The starting design was a 63-residue minibinder with two helices, set against the cell wall hydrolase SleB domain-containing protein from an unclassified Caudoviricetes virus. It had no well-defined position on the target. All structures and outcomes described here were computed, and none was measured.

Target sequence: MNRHGWLGWVVFWGIITILVSSESEASTITPPPYSDMKGKPLSSIECLAVNAYMEGRSESDMANIMIMATVINRVNDPRHKANTICDVIFYPHAYSWTNDGKSDKIVNIEQYRRLYRLAEKFLLNKKMFISISEGVDHYHKVGHKTNWNYRVLDYVGRFDDHVFYRWKK

Starting design: MSFEDFNPEEQEEFGALYALFERLYKRLRSRGGSPDQRREFARARRDLFSYYLRVSSARRLRR

The two are predicted to dock like this:
Amino acid sequence: MNRHGWLGWVVFWGIITILVSSESEASTITPPPYSDMKGKPLSSIECLAVNAYMEGRSESDMANIMIMATVINRVNDPRHKANTICDVIFYPHAYSWTNDGKSDKIVNIEQYRRLYRLAEKFLLNKKMFISISEGVDHYHKVGHKTNWNYRVLDYVGRFDDHVFYRWKK
Amino acid sequence: MSFEDFNPEEQEEFGALYALFERLYKRLRSRGGSPDQRREFARARRDLFSYYLRVSSARRLRR
Repeated sequence: MNRHGWLGWVVFWGIITILVSSESEASTITPPPYSDMKGKPLSSIECLAVNAYMEGRSESDMANIMIMATVINRVNDPRHKANTICDVIFYPHAYSWTNDGKSDKIVNIEQYRRLYRLAEKFLLNKKMFISISEGVDHYHKVGHKTNWNYRVLDYVGRFDDHVFYRWKK
Repeated sequence: MSFEDFNPEEQEEFGALYALFERLYKRLRSRGGSPDQRREFARARRDLFSYYLRVSSARRLRR
């Protein structure tokens, strides 16, 4: 009788107060048309889902949570020029898929819907997932060569085929 | 899915995982963390993620 009154509520109160999500339905979750990605405003959930699709649709939900967390951590970091989820994703040279033009069509509807629902869960529990992320704001695929100065980055972890880092300090 | 939809056993189990995660996270932030401490934290993080994602997915199947 007392368990659900104090034990569960005390631990998760911060999560509940962060966001009350709206309902979503599978039949209403469709990827934006290719033209909308270039000119029409997308919602924050749509931007996260589209970016996760392009960056990690073959990766686990855990890896995609970390990809979504890099976006939020960049929103909150003055070293990154953009200040909204969609502006971070579409900032020039931030994500290569946004500038390659012709391969941005989302063809796997079920993967998009999975990542859309994951983005909803992420934003509903944003404070928790941001804490878990340790401030990650950089990643690359395993084996990919970067021109980054790793002296100013901390290694955070590897999730599937993605390796995550954060700015030092 | 809102955490309010967890049943009492799920809330208790998730709470234990979250408390462990929070303790290890605070330790890592305050001291920078040894390789062993980072591995312990990574395991706790994975367990917390996996639990939440499993329960939130299974909730739809129970209905």

## Variant 1: A42N

A42N, in the binder's second helix, ranked better and became the template. The design could now be placed on the target, but N42 made no consistent contact with it, so the contacts do not explain the gain.

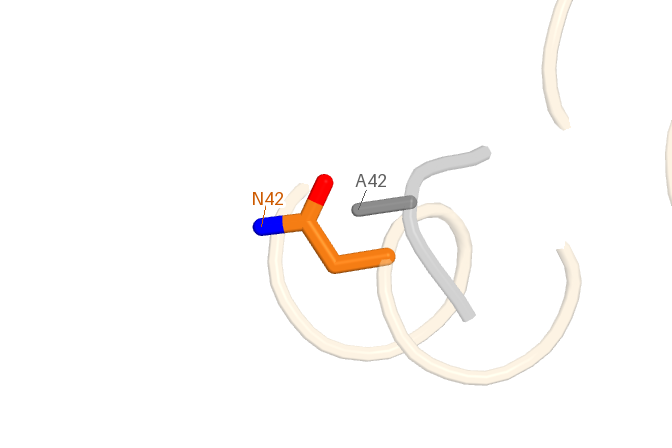
A42N, with no target residue near enough to draw; close-ups show the old side chain in gray, the new one in orange and target residues in blue. Dashes in these pictures mark polar contacts in a single prediction; the text goes by what most predictions agree on, which may be fewer bonds.

## Variant 2: R45Y

R45Y, also in the second helix, was computed to be unfavorable. R45 had rested against target I132, hydrogen-bonded to its backbone and formed a salt bridge with E134. With tyrosine, the design lost its defined position. Arginine probably suits this site because it combines a nonpolar stem with a charged, hydrogen-bonding tip.

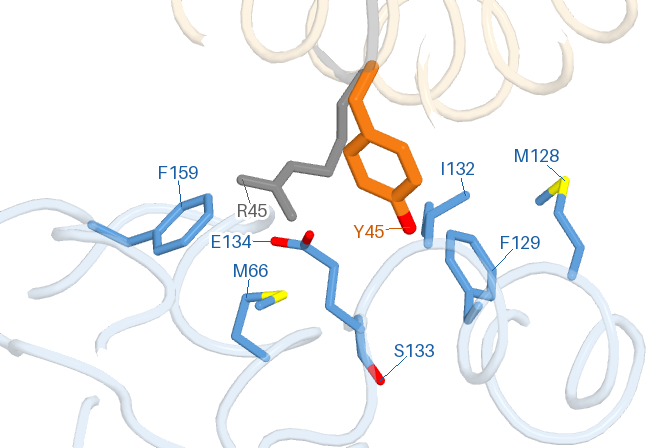
R45Y laid onto the template's pose, near target I132, E134 and F159.

## Variant 3: F3V

F3V, in the binder's N-terminal loop, ranked far better and was carried forward. Both residues made a backbone hydrogen bond to target N125, but valine also touched M128, and binder L53 gained contact with target I65. The smaller side chain may have let the binder settle more closely.

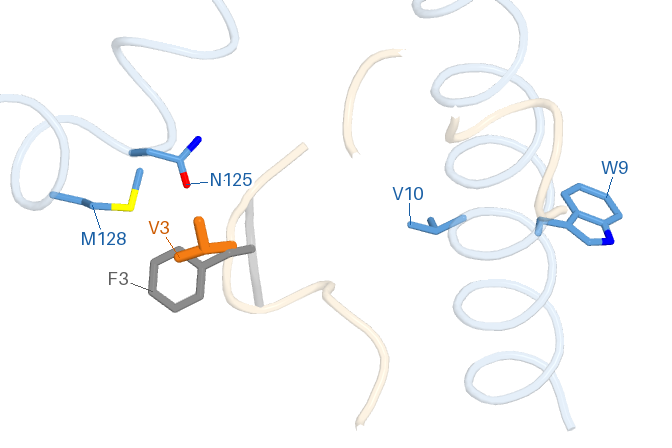
F3V beside target N125 and M128.

## Variant 4: Y18R, L48I and F49V

With Y18R in the first helix and L48I and F49V in the second, the design was expected to be a stronger binder, and it became the template. Y18 had leaned on target I132, whereas R18 hydrogen-bonded to S131. I48 kept leucine's contact with I132. F49 had reached across target M62, I65, M66, F129, I132 and F159, while V49 retained only M62 and F129.

Binder R45 now met M62 and M66, perhaps using the vacated space, and R38 met target V156. Binder L53 lost I65, and S56 lost its hydrogen bond and packing with K121. No single substitution can take the credit.

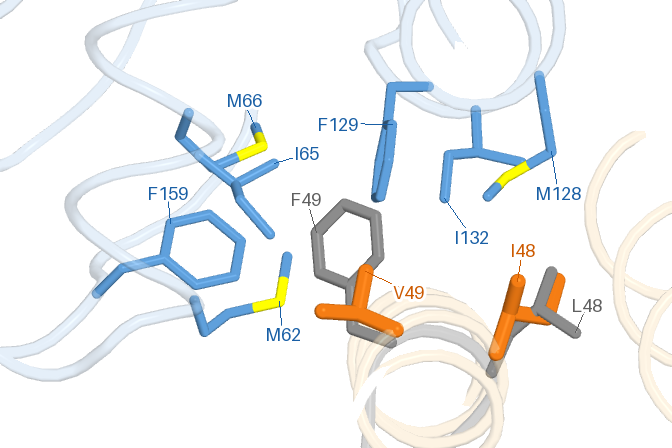
F49V and L48I among target M62, I65, M66, F129, I132 and F159.

## Variant 5: S2T, L28A and Y52R

The combination of S2T, L28A and Y52R ranked far worse, and the design no longer had a reliable placement. In the loop, S2 had touched target L124, while L28 in the first helix only grazed E134. Y52 in the second helix had nestled against K121, N125, M128 and F129 and hydrogen-bonded to N125. Replacing that ring with a positive charge near K121 is the likeliest cause, although it was not tested alone.

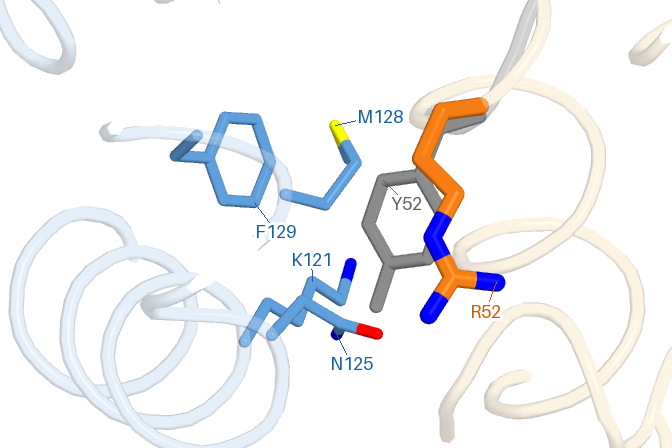
Y52R laid onto the template's pose, near target K121, N125, M128 and F129.

## Variant 6: F41L

F41L left the ranking essentially unchanged, and the template stayed. The ring in the second helix had lain against target E134, which leucine hardly reached, while binder R38 picked up target Y155. An aromatic residue seems dispensable here.

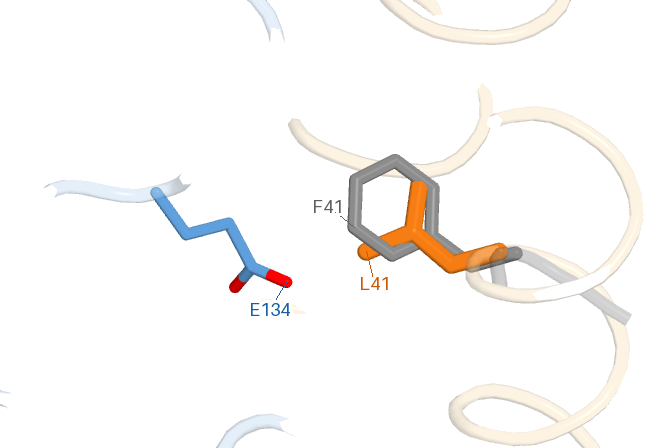
F41L next to target E134.

## Variant 7: F14Y, V49F and L53W

Together, F14Y, V49F and L53W gave a design expected to be a weaker binder. In the first helix, Y14 kept little of phenylalanine's contact with target M128. In the second, F49 added I65 and I132 to valine's partners, and W53 reached beyond D61 to L118 and K121.

Meanwhile, binder R45 lost M66 and its hydrogen bond to I132, Y52 lost K121, and R60 approached that similarly charged lysine. The larger side chains may have displaced more useful interactions.

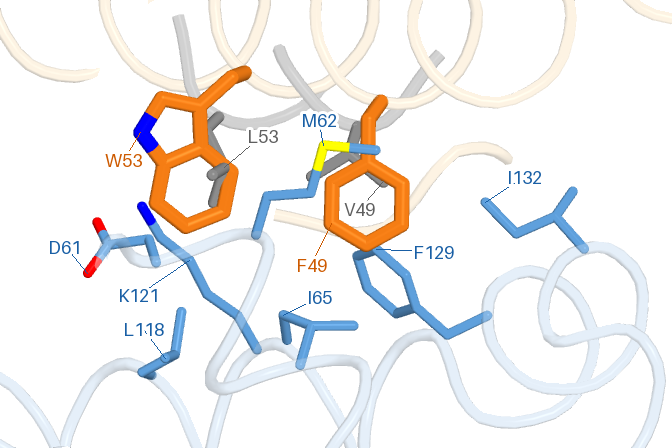
V49F and L53W near target D61, M62, I65, L118, K121, F129 and I132.

## Variant 8: S57E

S57E, late in the second helix, was computed to be neutral and was not kept. Like serine, glutamate only brushed target K121, forming no salt bridge despite its opposite charge.

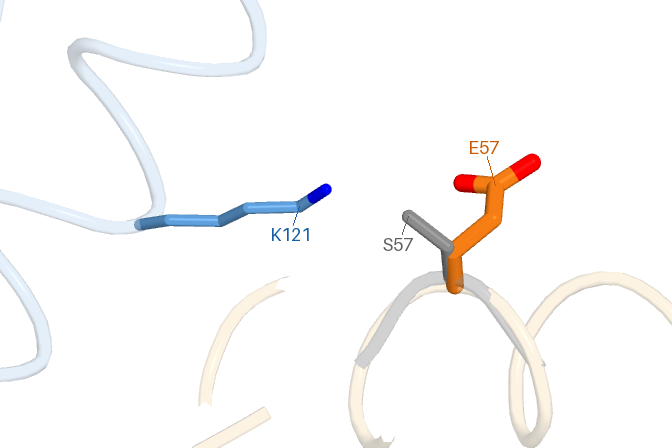
S57E near target K121.

## Variant 9: M1L, F41M and R46I

M1L, F41M and R46I together ranked level with the template, which was retained. L1 preserved the hydrogen bond to target N125, as suits an interaction made through the binder's backbone. M41 stayed against E134, and I46 added F159 to arginine's contact with M62. Binder R38 also met target Y155, but the extra packing brought no net benefit.

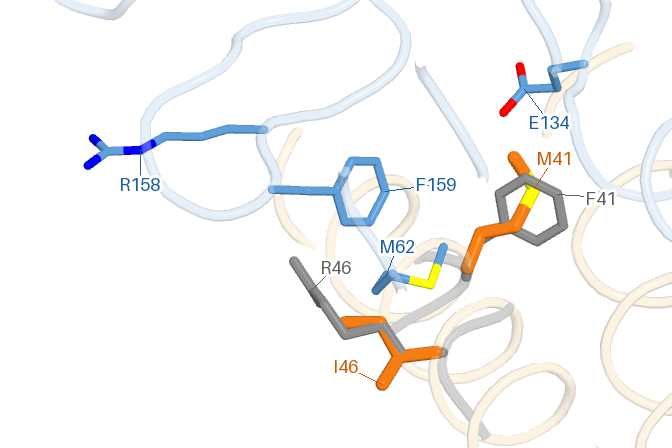
R46I and F41M near target M62, E134, R158 and F159.

## Variant 10: R38N

R38N, in the second helix, ranked worse. R38 had formed a salt bridge with target E134, touched V156 and hydrogen-bonded to its backbone. The shorter, uncharged asparagine held none of these.

Binder N42 also lost the hydrogen bond it had by now acquired to the V156 backbone, and R45 lost M66, while D36 gained target Y155. Arginine's reach and charge appear to secure this end of the interface.

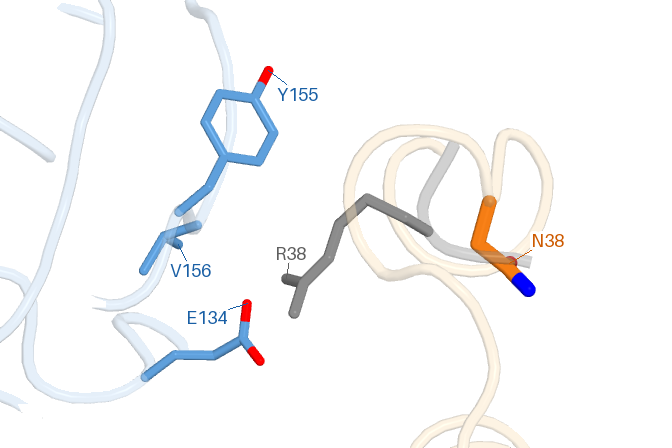
R38N near target E134, Y155 and V156.

## Variant 11: R18N, F41Y and S57D

Combining R18N, F41Y and S57D was computed to be unfavorable. N18 gave up arginine's hydrogen bond to target S131, Y41 remained against E134, and D57 turned a glancing contact with K121 into a salt bridge. Since other substitutions at 41 and 57 had been tolerated, the loss of R18 is a plausible cause, though an unproven one.

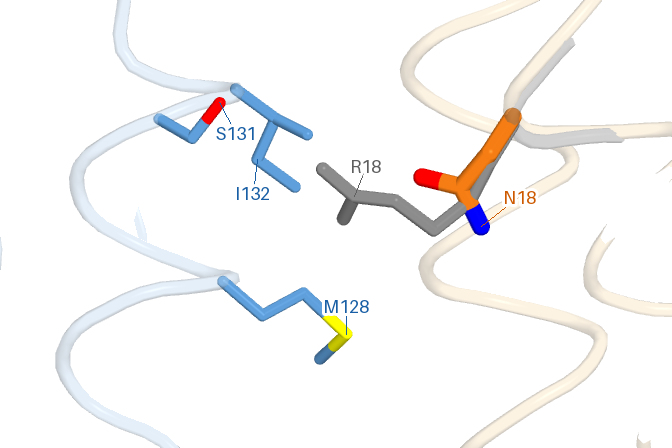
R18N near target M128, S131 and I132.

## Variant 12: V3I

V3I made no appreciable difference to the ranking, so valine stayed. Isoleucine kept the backbone hydrogen bond to target N125 and touched M128, which valine no longer did in this template. Either branched side chain seems to fit where phenylalanine fared poorly.

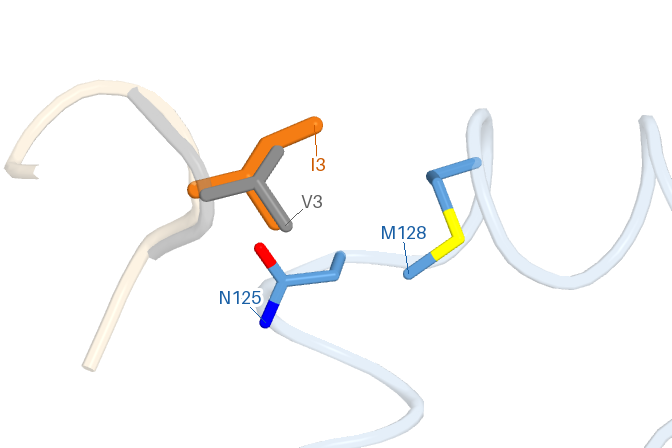
V3I beside target N125 and M128.

## Variant 13: R46D

R46D ranked about the same and was not adopted. Aspartate scarcely reached target M62, where arginine had rested, and binder R38 and N42 both lost their hold on V156. The tolerance of this charge reversal suggests that position 46 matters little. It also hints that R38N suffered from more than losing V156, perhaps from losing the E134 salt bridge.

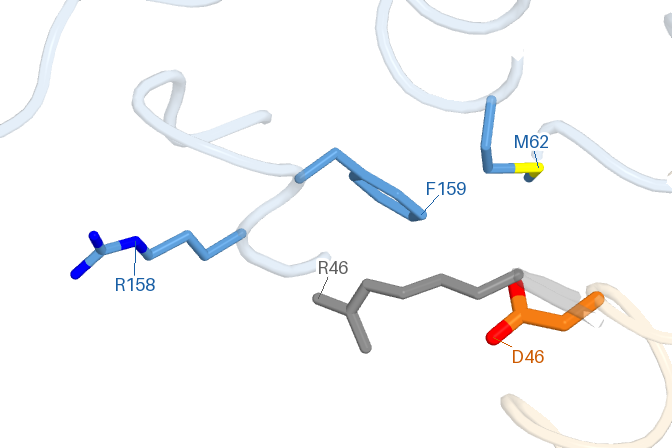
R46D near target M62, R158 and F159.

## Variant 14: S2H

With S2H, predicted binding was essentially unchanged, and serine was retained. Histidine kept the loop's contact with target L124 and added a hydrogen bond to its backbone. Such a bond may gain little if it merely replaces one to water.

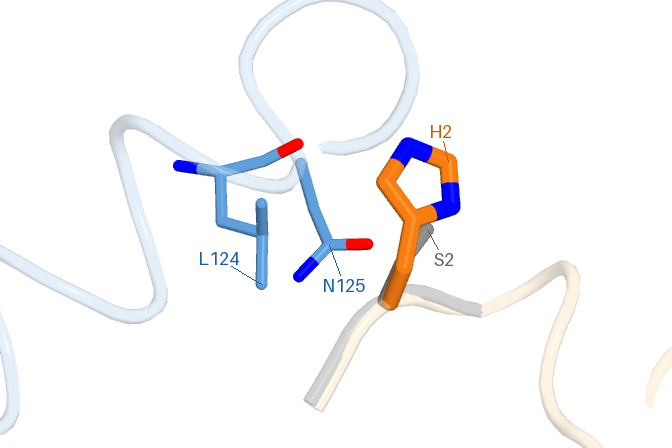
S2H beside target L124 and N125.

## Variant 15: R60K

R60K, near the end of the second helix, was computed to be neutral, leaving the template in place. R60 had sat close to the positively charged target R117, whereas lysine had no lasting partner. Any repulsion there was probably mild.

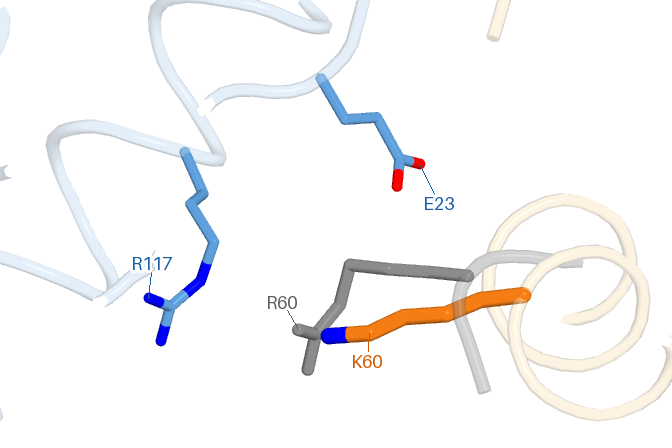
R60K near target E23 and R117.

## Variant 16: R60E

R60E ranked alongside the template and did not replace it. Glutamate exchanged the like-charge approach to target R117 for a salt bridge with K121. As with lysine, the flat result suggests that charge at this edge of the interface counts for little.

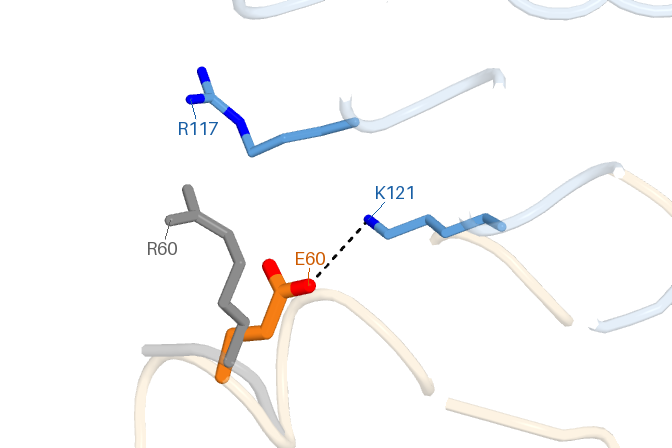
R60E near target R117 and K121.

## Variant 17: Y25L

Y25L, in the first helix, had no clear effect on the ranking and was not kept. Tyrosine had lain against target E134, and leucine only skimmed it. As at position 41, the ring's contact with this glutamate seemed to contribute little.

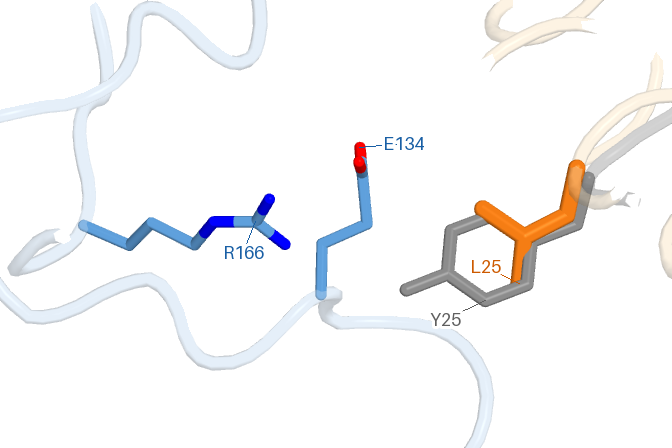
Y25L near target E134 and R166.

## What this target wants from a binder

The best design was variant 4, carrying F3V, Y18R, A42N, L48I and F49V. It ranked far better than the start and had a confidently predicted interface.

Final design: MSVEDFNPEEQEEFGALRALFERLYKRLRSRGGSPDQRREFNRARRDIVSYYLRVSSARRLRR

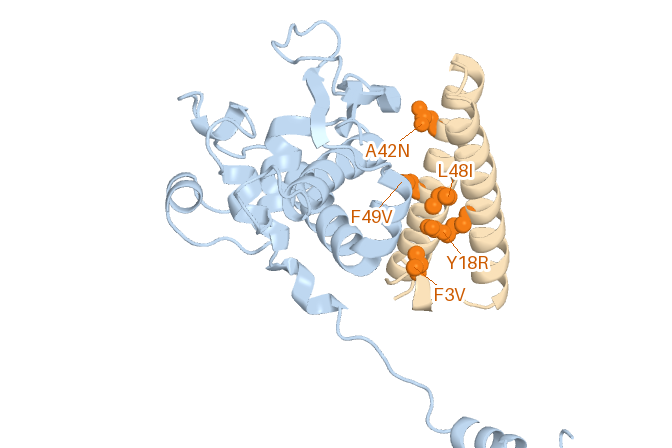
The final complex, with the target in pale blue, the binder in pale orange and side chains that differ from the start as orange spheres.

The predictions favor a binder that covers the target's nonpolar patch of M62, M66, M128, F129, I132 and F159 and pairs with the polar groups around it. Arginines at binder positions 38 and 45 have the clearest support, since both paired with target E134 and replacing either alone ranked worse. Position 3 favors valine or isoleucine over phenylalanine, with the loop's backbone bonding to target N125. Position 42 favors asparagine, which in the final model bonded to the backbone of target V156.

Evidence from combined substitutions also favors keeping Y52 against target N125, M128 and F129, a long hydrogen-bond donor at 18 for target S131, and compact nonpolar residues at 48 and 49. Binder F14 and F21 complete the cover of target M128 and I132.

The predictions argue against giving up those arginines or Y52, and against enlarging positions 14, 49 and 53 together. Positions 25, 41, 46, 57 and 60 tolerated change, and adding a salt bridge to target K121 brought no computed gain.